# A nanobody against a Micrococcales cupin domain

The binder covered a surface built mostly from β-strands and their adjoining loops, with a mix of hydrophobic, polar and charged side chains. That surface belongs to an (S)-ureidoglycine aminohydrolase cupin domain-containing protein from Micrococcales, and the sequence used may be just one domain of it.

Target sequence: MTTAIALSLNDVEWPAAEAIASDRVRSGSPEASTLVLHEGSGRQVGLWTVSPGEFTTDHTGYVEYVHIIQGRGRLVDEAGNAIELRPGITVLMESGWKGRWVVEEQITKSFTVLDD

Starting nanobody: EVQLVESGGGLVQPGGSLRLSCAASGFIISDYWMSWVRQAPGKGLEWVSYISSRSGSTNYADSVKGRFTISRDNSKNTLYLQMNSLRAEDTASYYCARVLSHDFTTYVWGQGTLVTVSS

Predicted structure:
């Protein structure tokens, strides 16, 4: 019953990457892969990686806590305010936050999603 | 074994209504984010609507807001999409999907059900 899971990024076996849905894409051909570590009871926890491109995101119904492990880019809100992304950056996107990812170099993040 | 089976598609005139159903087995739908996505002929996948896991919060693509309603019946482990005021541009294969909330990556989906809107 009690289990701890440890991962090194070098050892992650990523599921096959999937294209970001075309209606979300603003430029490039970004593809993402998610390794889910925990899911259920209104929670999702895992690792996510995405290739360069620009695409929208809409956080209606959940909060997301993100730590950037690798890569470079920006998160841009609807007003145009940008958060620069690089290894070590932590972002909290509150429920209802909307904006877009601008991925310049393959980004890898750890994430926790909490349903409202 | 996890399965999603859609039904309720068909031919309908513009302005008409259809209700799509998605029977889930192998998991409890209220534990997961569920979505309807669609694919018109020759086009990419377009998300239509989602319902969050525990809270049941819903959201819709702008193209369907006010016309489509997502819902679920947890006692039947079934997801629904009520489609009203249908338009020709709603013609597509509609898929029920279990999705990841943070980026709406489709994790599990069914075989789809075809909706054709024409006079």
């Amino acid at each position: 019953m009690t289990t701890a899971i440890a991962l090194s990024l070098n050892d992650v076996e990523w599921p096959a990457a999937e294209a970001i849905a075309s209606d979300r894409v603003r430029s490039g051909s970004p593809e993402a892969s998610t390794l889910v570590l925990h899911e259920g009871s209104g929670r999702q926890v895992g690792l996510w990686t995405v290739s360069p491109g620009e695409f929208t995101t809409d956080h209606t119904g959940y909060v997301e806590y993100v730590h950037i492990i690798q890569g470079r880019g920006r998160l841009v809100d609807e007003a145009g305010n940008a958060i620069e992304l690089r290894p070590g950056i932590t972002v909290l996107m509150e429920s209802g936050w909307k904006g877009r990812w601008v991925v310049e170099e393959q980004i890898t993040k750890s994430f926790t999603v909490l349903d409202d | 074994e996890v399965q999603l089976v859609e039904s309720g598609g068909g031919l309908v005139q513009p302005g008409g209504s259809l209700r799509l159903s998605c029977a889930a087995s192998g998991f409890i739908i209220s534990d997961y984010w569920m979505s309807w996505v669609r694919q018109a002929p020759g086009k990419g996948l377009e998300w239509v609507s989602y319902i969050s896991s525990r809270s049941g919060s819903t959201n819709y693509a702008d193209s369907v807001k006010g016309r489509f309603t997502i819902s679920r019946d947890n006692s039947k482990n079934t997801l629904y999409l009520q489609m009203n005021s249908l338009r020709a541009e709603d013609t597509a294969s509609y898929y029920c999907a279990r999705v990841l909330s943070h980026d709406f990556t489709t994790y599990v989906w069914g075989q789809g059900t075809l909706v054709t809107v024409s006079s």

All structures and outcomes here came from a structure prediction model, and real binding may differ. Each trial changed the template, meaning the best design up to that point. Residues are numbered sequentially along each chain, without an antibody numbering scheme.

## The three binding loops

Trial 1, Thr105Pro in CDR3, left the predicted chance of binding about the same. Proline stiffens a loop, but the model could not place the nanobody reliably with either residue. The starting sequence remained the template.

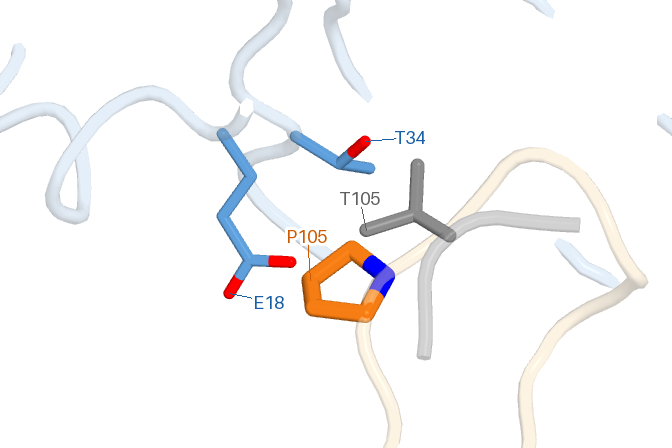
Thr105Pro near target Glu18 and Thr34, with the old side chain gray, the new one orange and target residues blue. Each close-up shows one of several predicted models, with close polar atoms joined by dashes; the text counts only contacts that most of the models share.

Ser52Ala in CDR2, trial 2, also made little difference to the calculation and was not kept. A hydroxyl was removed, but the binding position stayed uncertain.

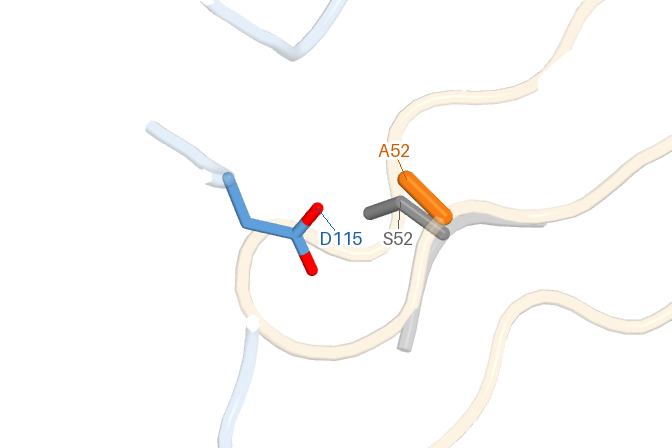
Ser52Ala near target Asp115.

In trial 3, Trp33His + Arg54Met + Thr106Lys was disfavored by the calculation and dropped. It shrank a CDR1 ring, removed a CDR2 charge and added one to CDR3. No dependable contacts were available to explain the result.

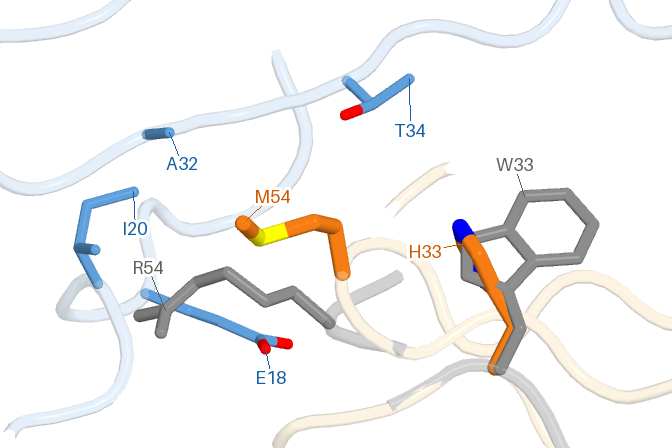
Arg54Met and Trp33His near target Glu18, Ile20, Ala32 and Thr34, with the old binder laid onto the new pose.

Asn59Met + His102Ile + Thr105Leu, trial 4, was less likely to bind, by the model, and was discarded. Swapping polar side chains for hydrophobic ones in CDR2 and CDR3 still produced no settled placement.

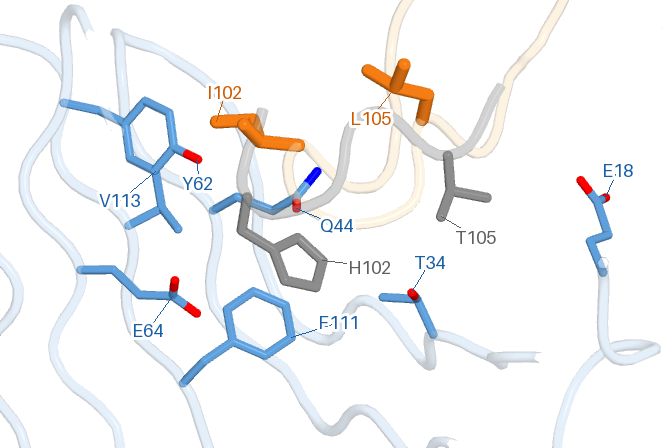
His102Ile and Thr105Leu near target Thr34, Gln44, Tyr62 and Phe111.

## CDR3 and the target's strands

Trial 5, Ser101Val in CDR3, was strongly favored by the calculation and became the template. The nanobody now had a well-defined position, with Val101 resting against target Tyr62 and its backbone hydrogen-bonding to target Gln44 and Tyr62. Valine offers a hydrophobic surface to an aromatic ring, and its branched shape suits an extended backbone. Both properties may have helped seat the loop.

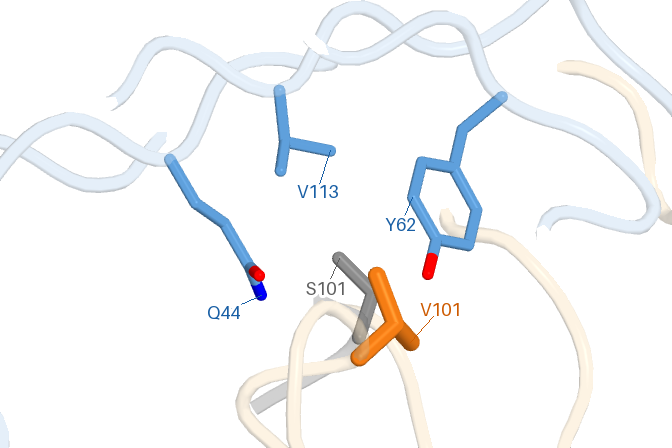
Ser101Val with target Gln44, Tyr62 and Val113.

Leu100Met in CDR3, trial 6, made binding less likely, by the model, and was not kept. Leucine had lain against target Thr34 and Val36, whereas the longer methionine left Thr34 and reached Val36, Gln44 and Phe111. Binder Arg98 also gained a salt bridge to target Glu39, so the contacts did not readily explain the decline.

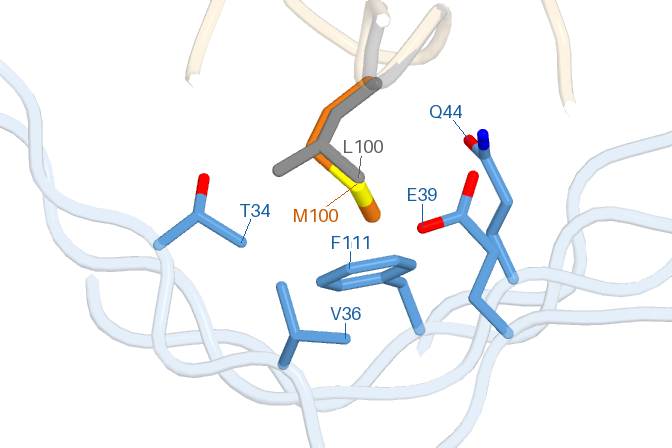
Leu100Met with target Thr34, Val36, Glu39, Gln44 and Phe111.

The calculation strongly disfavored trial 7, Leu100Phe + Val101Met + Tyr107Leu, all in CDR3, and the template stood. The larger Phe100 and Met101 touched more of the target, but the backbone at 101 lost its bond to target Tyr62. Leu107 could not replace tyrosine's hydrogen bond to target Glu39, and binder His102 lost its bonds to target Thr34 and Lys109. The extra packing apparently did not make up for these polar losses.

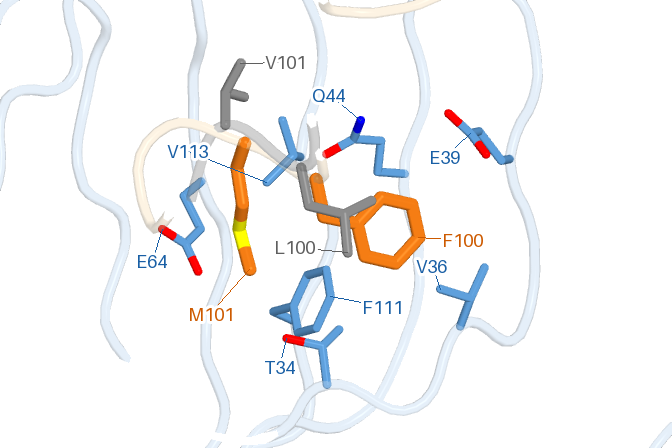
Leu100Phe and Val101Met with target Thr34, Val36, Glu39, Gln44 and Val113.

With His102Pro in CDR3, trial 8, the design was much less likely to bind, by the model, and was set aside. Histidine had hydrogen-bonded to target Thr34 and Lys109 while lying against Trp48 and Phe111. Proline kept only the Trp48 contact, and its neighbors Val101 and Asp103 lost bonds to target Tyr62 and Thr34, respectively. This spot seemed to suit a ring that can both pack and hydrogen-bond.

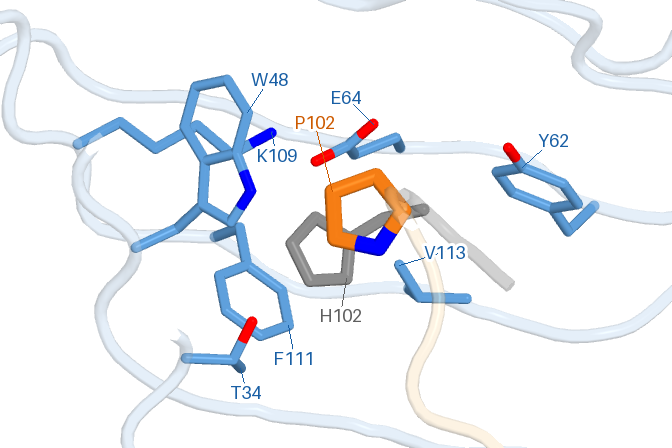
His102Pro with target Thr34, Trp48, Lys109 and Phe111.

Trial 9, Trp33Phe + Leu100Thr + His102Pro, was heavily disfavored by the calculation and dropped. In CDR1, Phe33 kept target Tyr62 and Asp115 but traded Gln44 for Val113. The shorter Thr100 lost target Val36, and Pro102 only grazed the surface. Proline alone had already caused a large decline, so the other changes could not be judged.

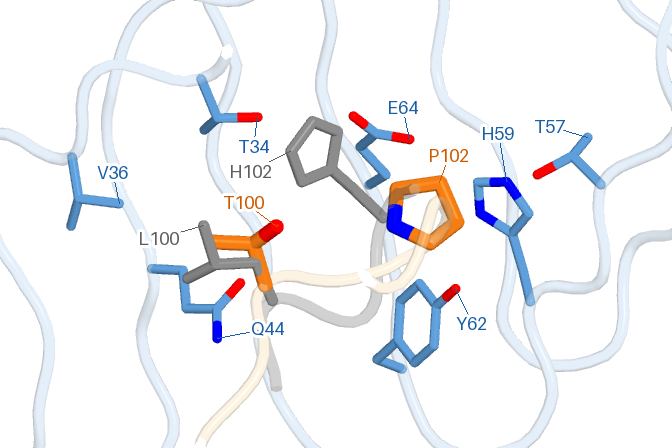
His102Pro and Leu100Thr with target Thr34, Val36, Tyr62 and Glu64.

## CDR1, CDR2 and the flanks of CDR3

Tyr50Gly + Leu100Ala + Thr105Ser, trial 10, was far less likely to bind, by the model, and was not adopted. Glycine removed a CDR2 hydrogen bond to the backbone of target Thr60, and nearby binder Asn59 lost target Asp58 and Thr60. Ala100 no longer reached target Val36, while position 105 stayed marginal. Trimming side chains probably removed support from two loops at once.

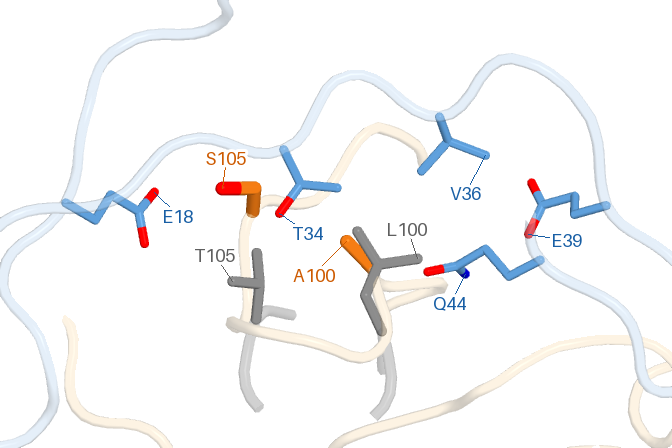
Leu100Ala and Thr105Ser with target Glu18, Thr34 and Val36.

Trial 11, Tyr32Trp + Asp103Glu + Tyr107Gly, was strongly disfavored by the calculation and discarded. In CDR1, Trp32 lay against target Glu39 as tyrosine had. In CDR3, Glu103 gave up aspartate's hydrogen bonds to target Thr34 and Trp48 for bonds to target Thr57 and Trp101 and a salt bridge with Arg24. That brought it close to the like-charged target Glu64, a possible source of repulsion. Gly107 also lost the bond to Glu39, so no single cause stood out.

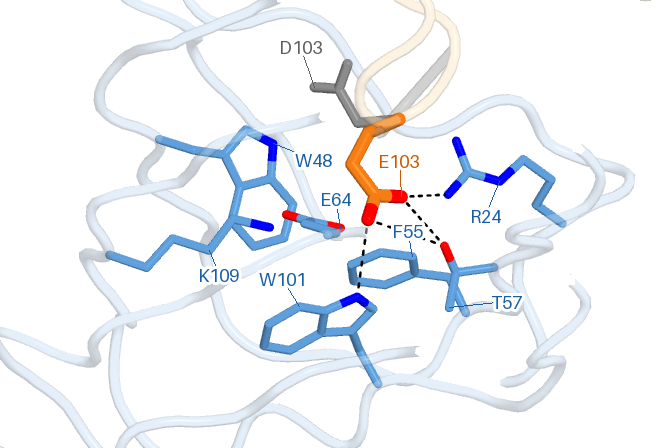
Asp103Glu with target Arg24, Trp48, Thr57, Glu64 and Trp101.

In trial 12, Trp33Arg + Ser55Arg + His102Asp made binding much less likely, by the model, and was dropped. The nanobody no longer had a reliable position. Trp33 had rested on target Gln44, Tyr62 and Asp115, Ser55 in CDR2 had hydrogen-bonded to Asp115, and His102 had lain against Trp48 and Phe111. Charged replacements may have fitted these close contacts poorly, despite the acidic target residues near the arginines.

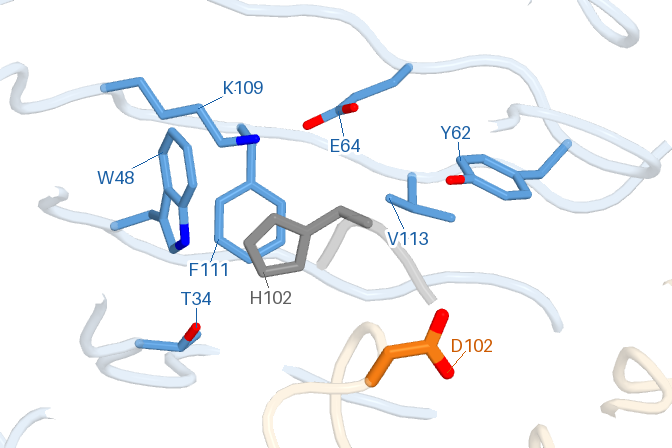
His102Asp near target Thr34, Trp48, Lys109 and Phe111, with the variant laid onto the earlier design's pose.

The calculation strongly disfavored Tyr107Thr in CDR3, trial 13, so it was not kept. Threonine still hydrogen-bonded to target Glu39 and also packed against it, leaving no obvious local explanation. Further along the loop, however, Val101 lost its backbone bond to target Tyr62 and His102 its bond to target Thr34, suggesting that CDR3 had shifted.

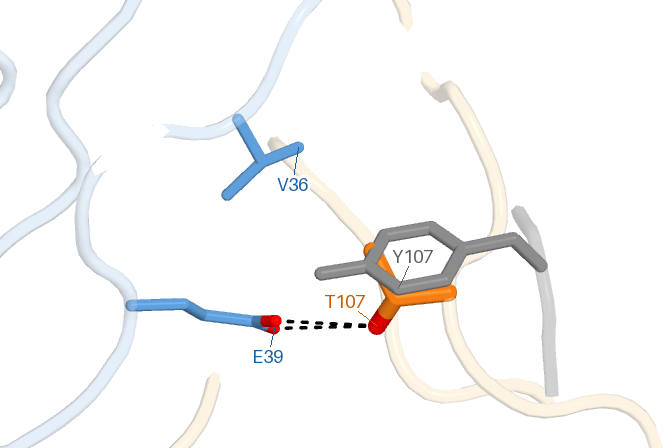
Tyr107Thr with target Val36 and Glu39.

Thr106Ala in CDR3, trial 14, was neither clearly favored nor disfavored by the calculation, and the template stayed. Neither side chain made a consistent contact with the target, which probably explained the tolerance.

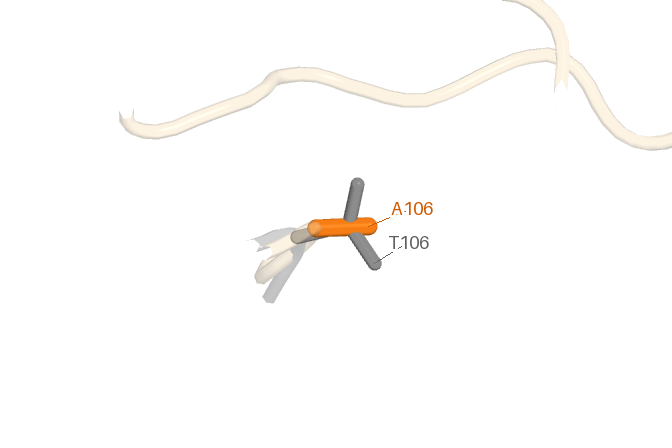
Thr106Ala, with no target residue close enough to be drawn.

Trial 15, Trp33Phe + Leu100Met + Tyr107Thr, was more likely to bind, by the model, and became the template. Phe33 kept target Tyr62 and Asp115 but released Gln44. Met100 lay across target Val36, Glu39, Gln44 and Phe111, and Thr107 hydrogen-bonded to Glu39. Although Val101 lost its bond to Tyr62, binder Asp31 in CDR1 gained backbone-to-backbone bonds with target Ser41 and Gly42.

Leu100Met and Tyr107Thr had each been disfavored alone, and Trp33Phe was never tried alone, so the gain belonged to the combination. The smaller ring may have let CDR1 settle closer and left room for methionine beside Gln44.

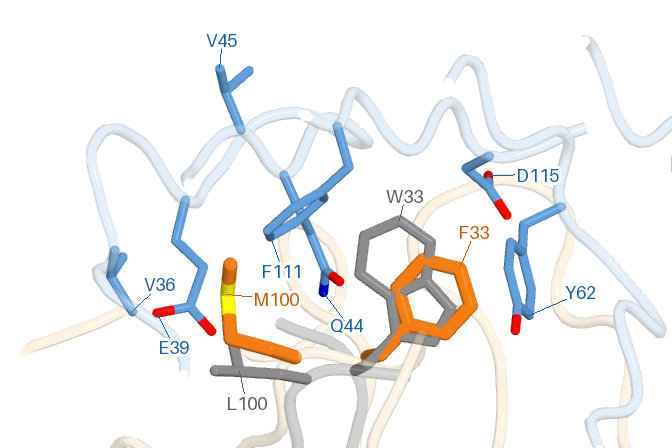
Trp33Phe and Leu100Met with target Val36, Glu39, Gln44, Tyr62, Phe111 and Asp115.

## Position 102 and the CDR2 serines

Trial 16 applied His102Pro to the new template; it was disfavored by the calculation and not kept. Proline made only glancing contacts in place of histidine's hydrogen bonds and aromatic packing. Binder Asp103 exchanged its bond to target Thr34 for a salt bridge with Arg24, which apparently did not compensate.

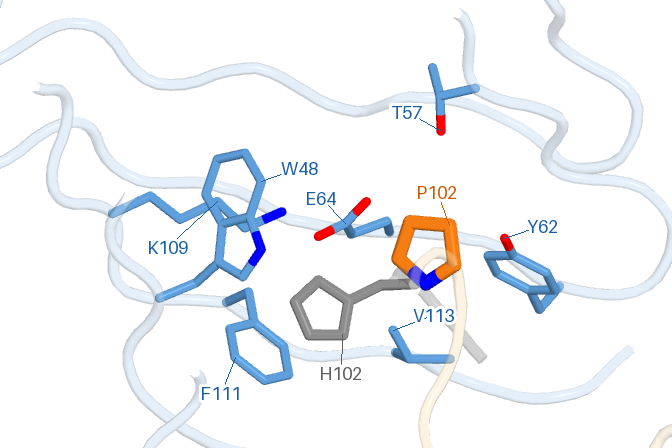
His102Pro with target Trp48, Tyr62, Lys109 and Phe111.

Ser52Thr + Ser55Lys + His102Pro, trial 17, was less likely to bind, by the model, and was dropped. Both CDR2 serines had hydrogen-bonded to target Asp115. Thr52 instead touched target Gly61, and Lys55 only lay against target Asp116, forming no salt bridge. Pro102 again lost histidine's contacts, so the cost of the CDR2 changes could not be separated out.

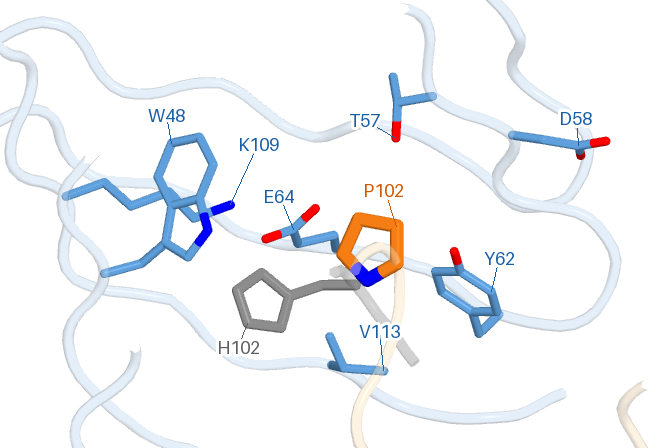
His102Pro with target Trp48, Thr57, Asp58, Tyr62 and Lys109.

## What the target favored

The best design came from trial 15 and carried Trp33Phe + Leu100Met + Ser101Val + Tyr107Thr. By the model, it was far more likely to bind than the starting nanobody, and its interface was predicted with confidence.

Final nanobody: EVQLVESGGGLVQPGGSLRLSCAASGFIISDYFMSWVRQAPGKGLEWVSYISSRSGSTNYADSVKGRFTISRDNSKNTLYLQMNSLRAEDTASYYCARVMVHDFTTTVWGQGTLVTVSS

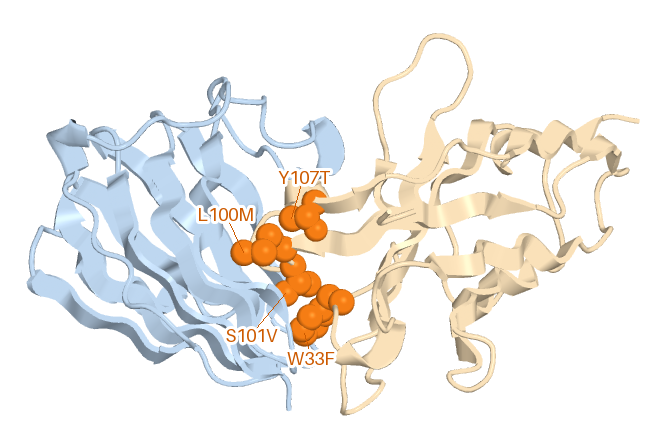
The whole final complex, with the target pale blue, the binder pale orange and the side chains that differ from the start as orange spheres.

The predictions favored a CDR3 lying along the target's strands, with the backbone of binder residues 99 and 101 bonded to target Gln44. Single changes most clearly supported valine at 101, against target Tyr62, and histidine at 102, bonding to target Thr34 and Lys109 while packing on Trp48 and Phe111. Position 100 suited a hydrophobic side chain long enough to reach target Val36, and Asp103 supplied bonds to Thr34 and Trp48.

Around this core, the favored design kept an aromatic ring at 33 against target Tyr62, small CDR2 serines bonded to target Asp115, and Tyr50 and Asn59 beside target Thr60. Target Glu39 was met by binder Arg98 and a hydroxyl at 107. Methionine at 100 and threonine at 107 were favored only together with Phe33, while position 106 tolerated alanine.

The predictions argued against proline at 102 and, less directly because they came in combinations, against small residues at 100, glycine at 50 or 107, and new charges at 33, 55 or 102. Added packing or a new salt bridge was generally not enough when the existing CDR3 hydrogen bonds were lost.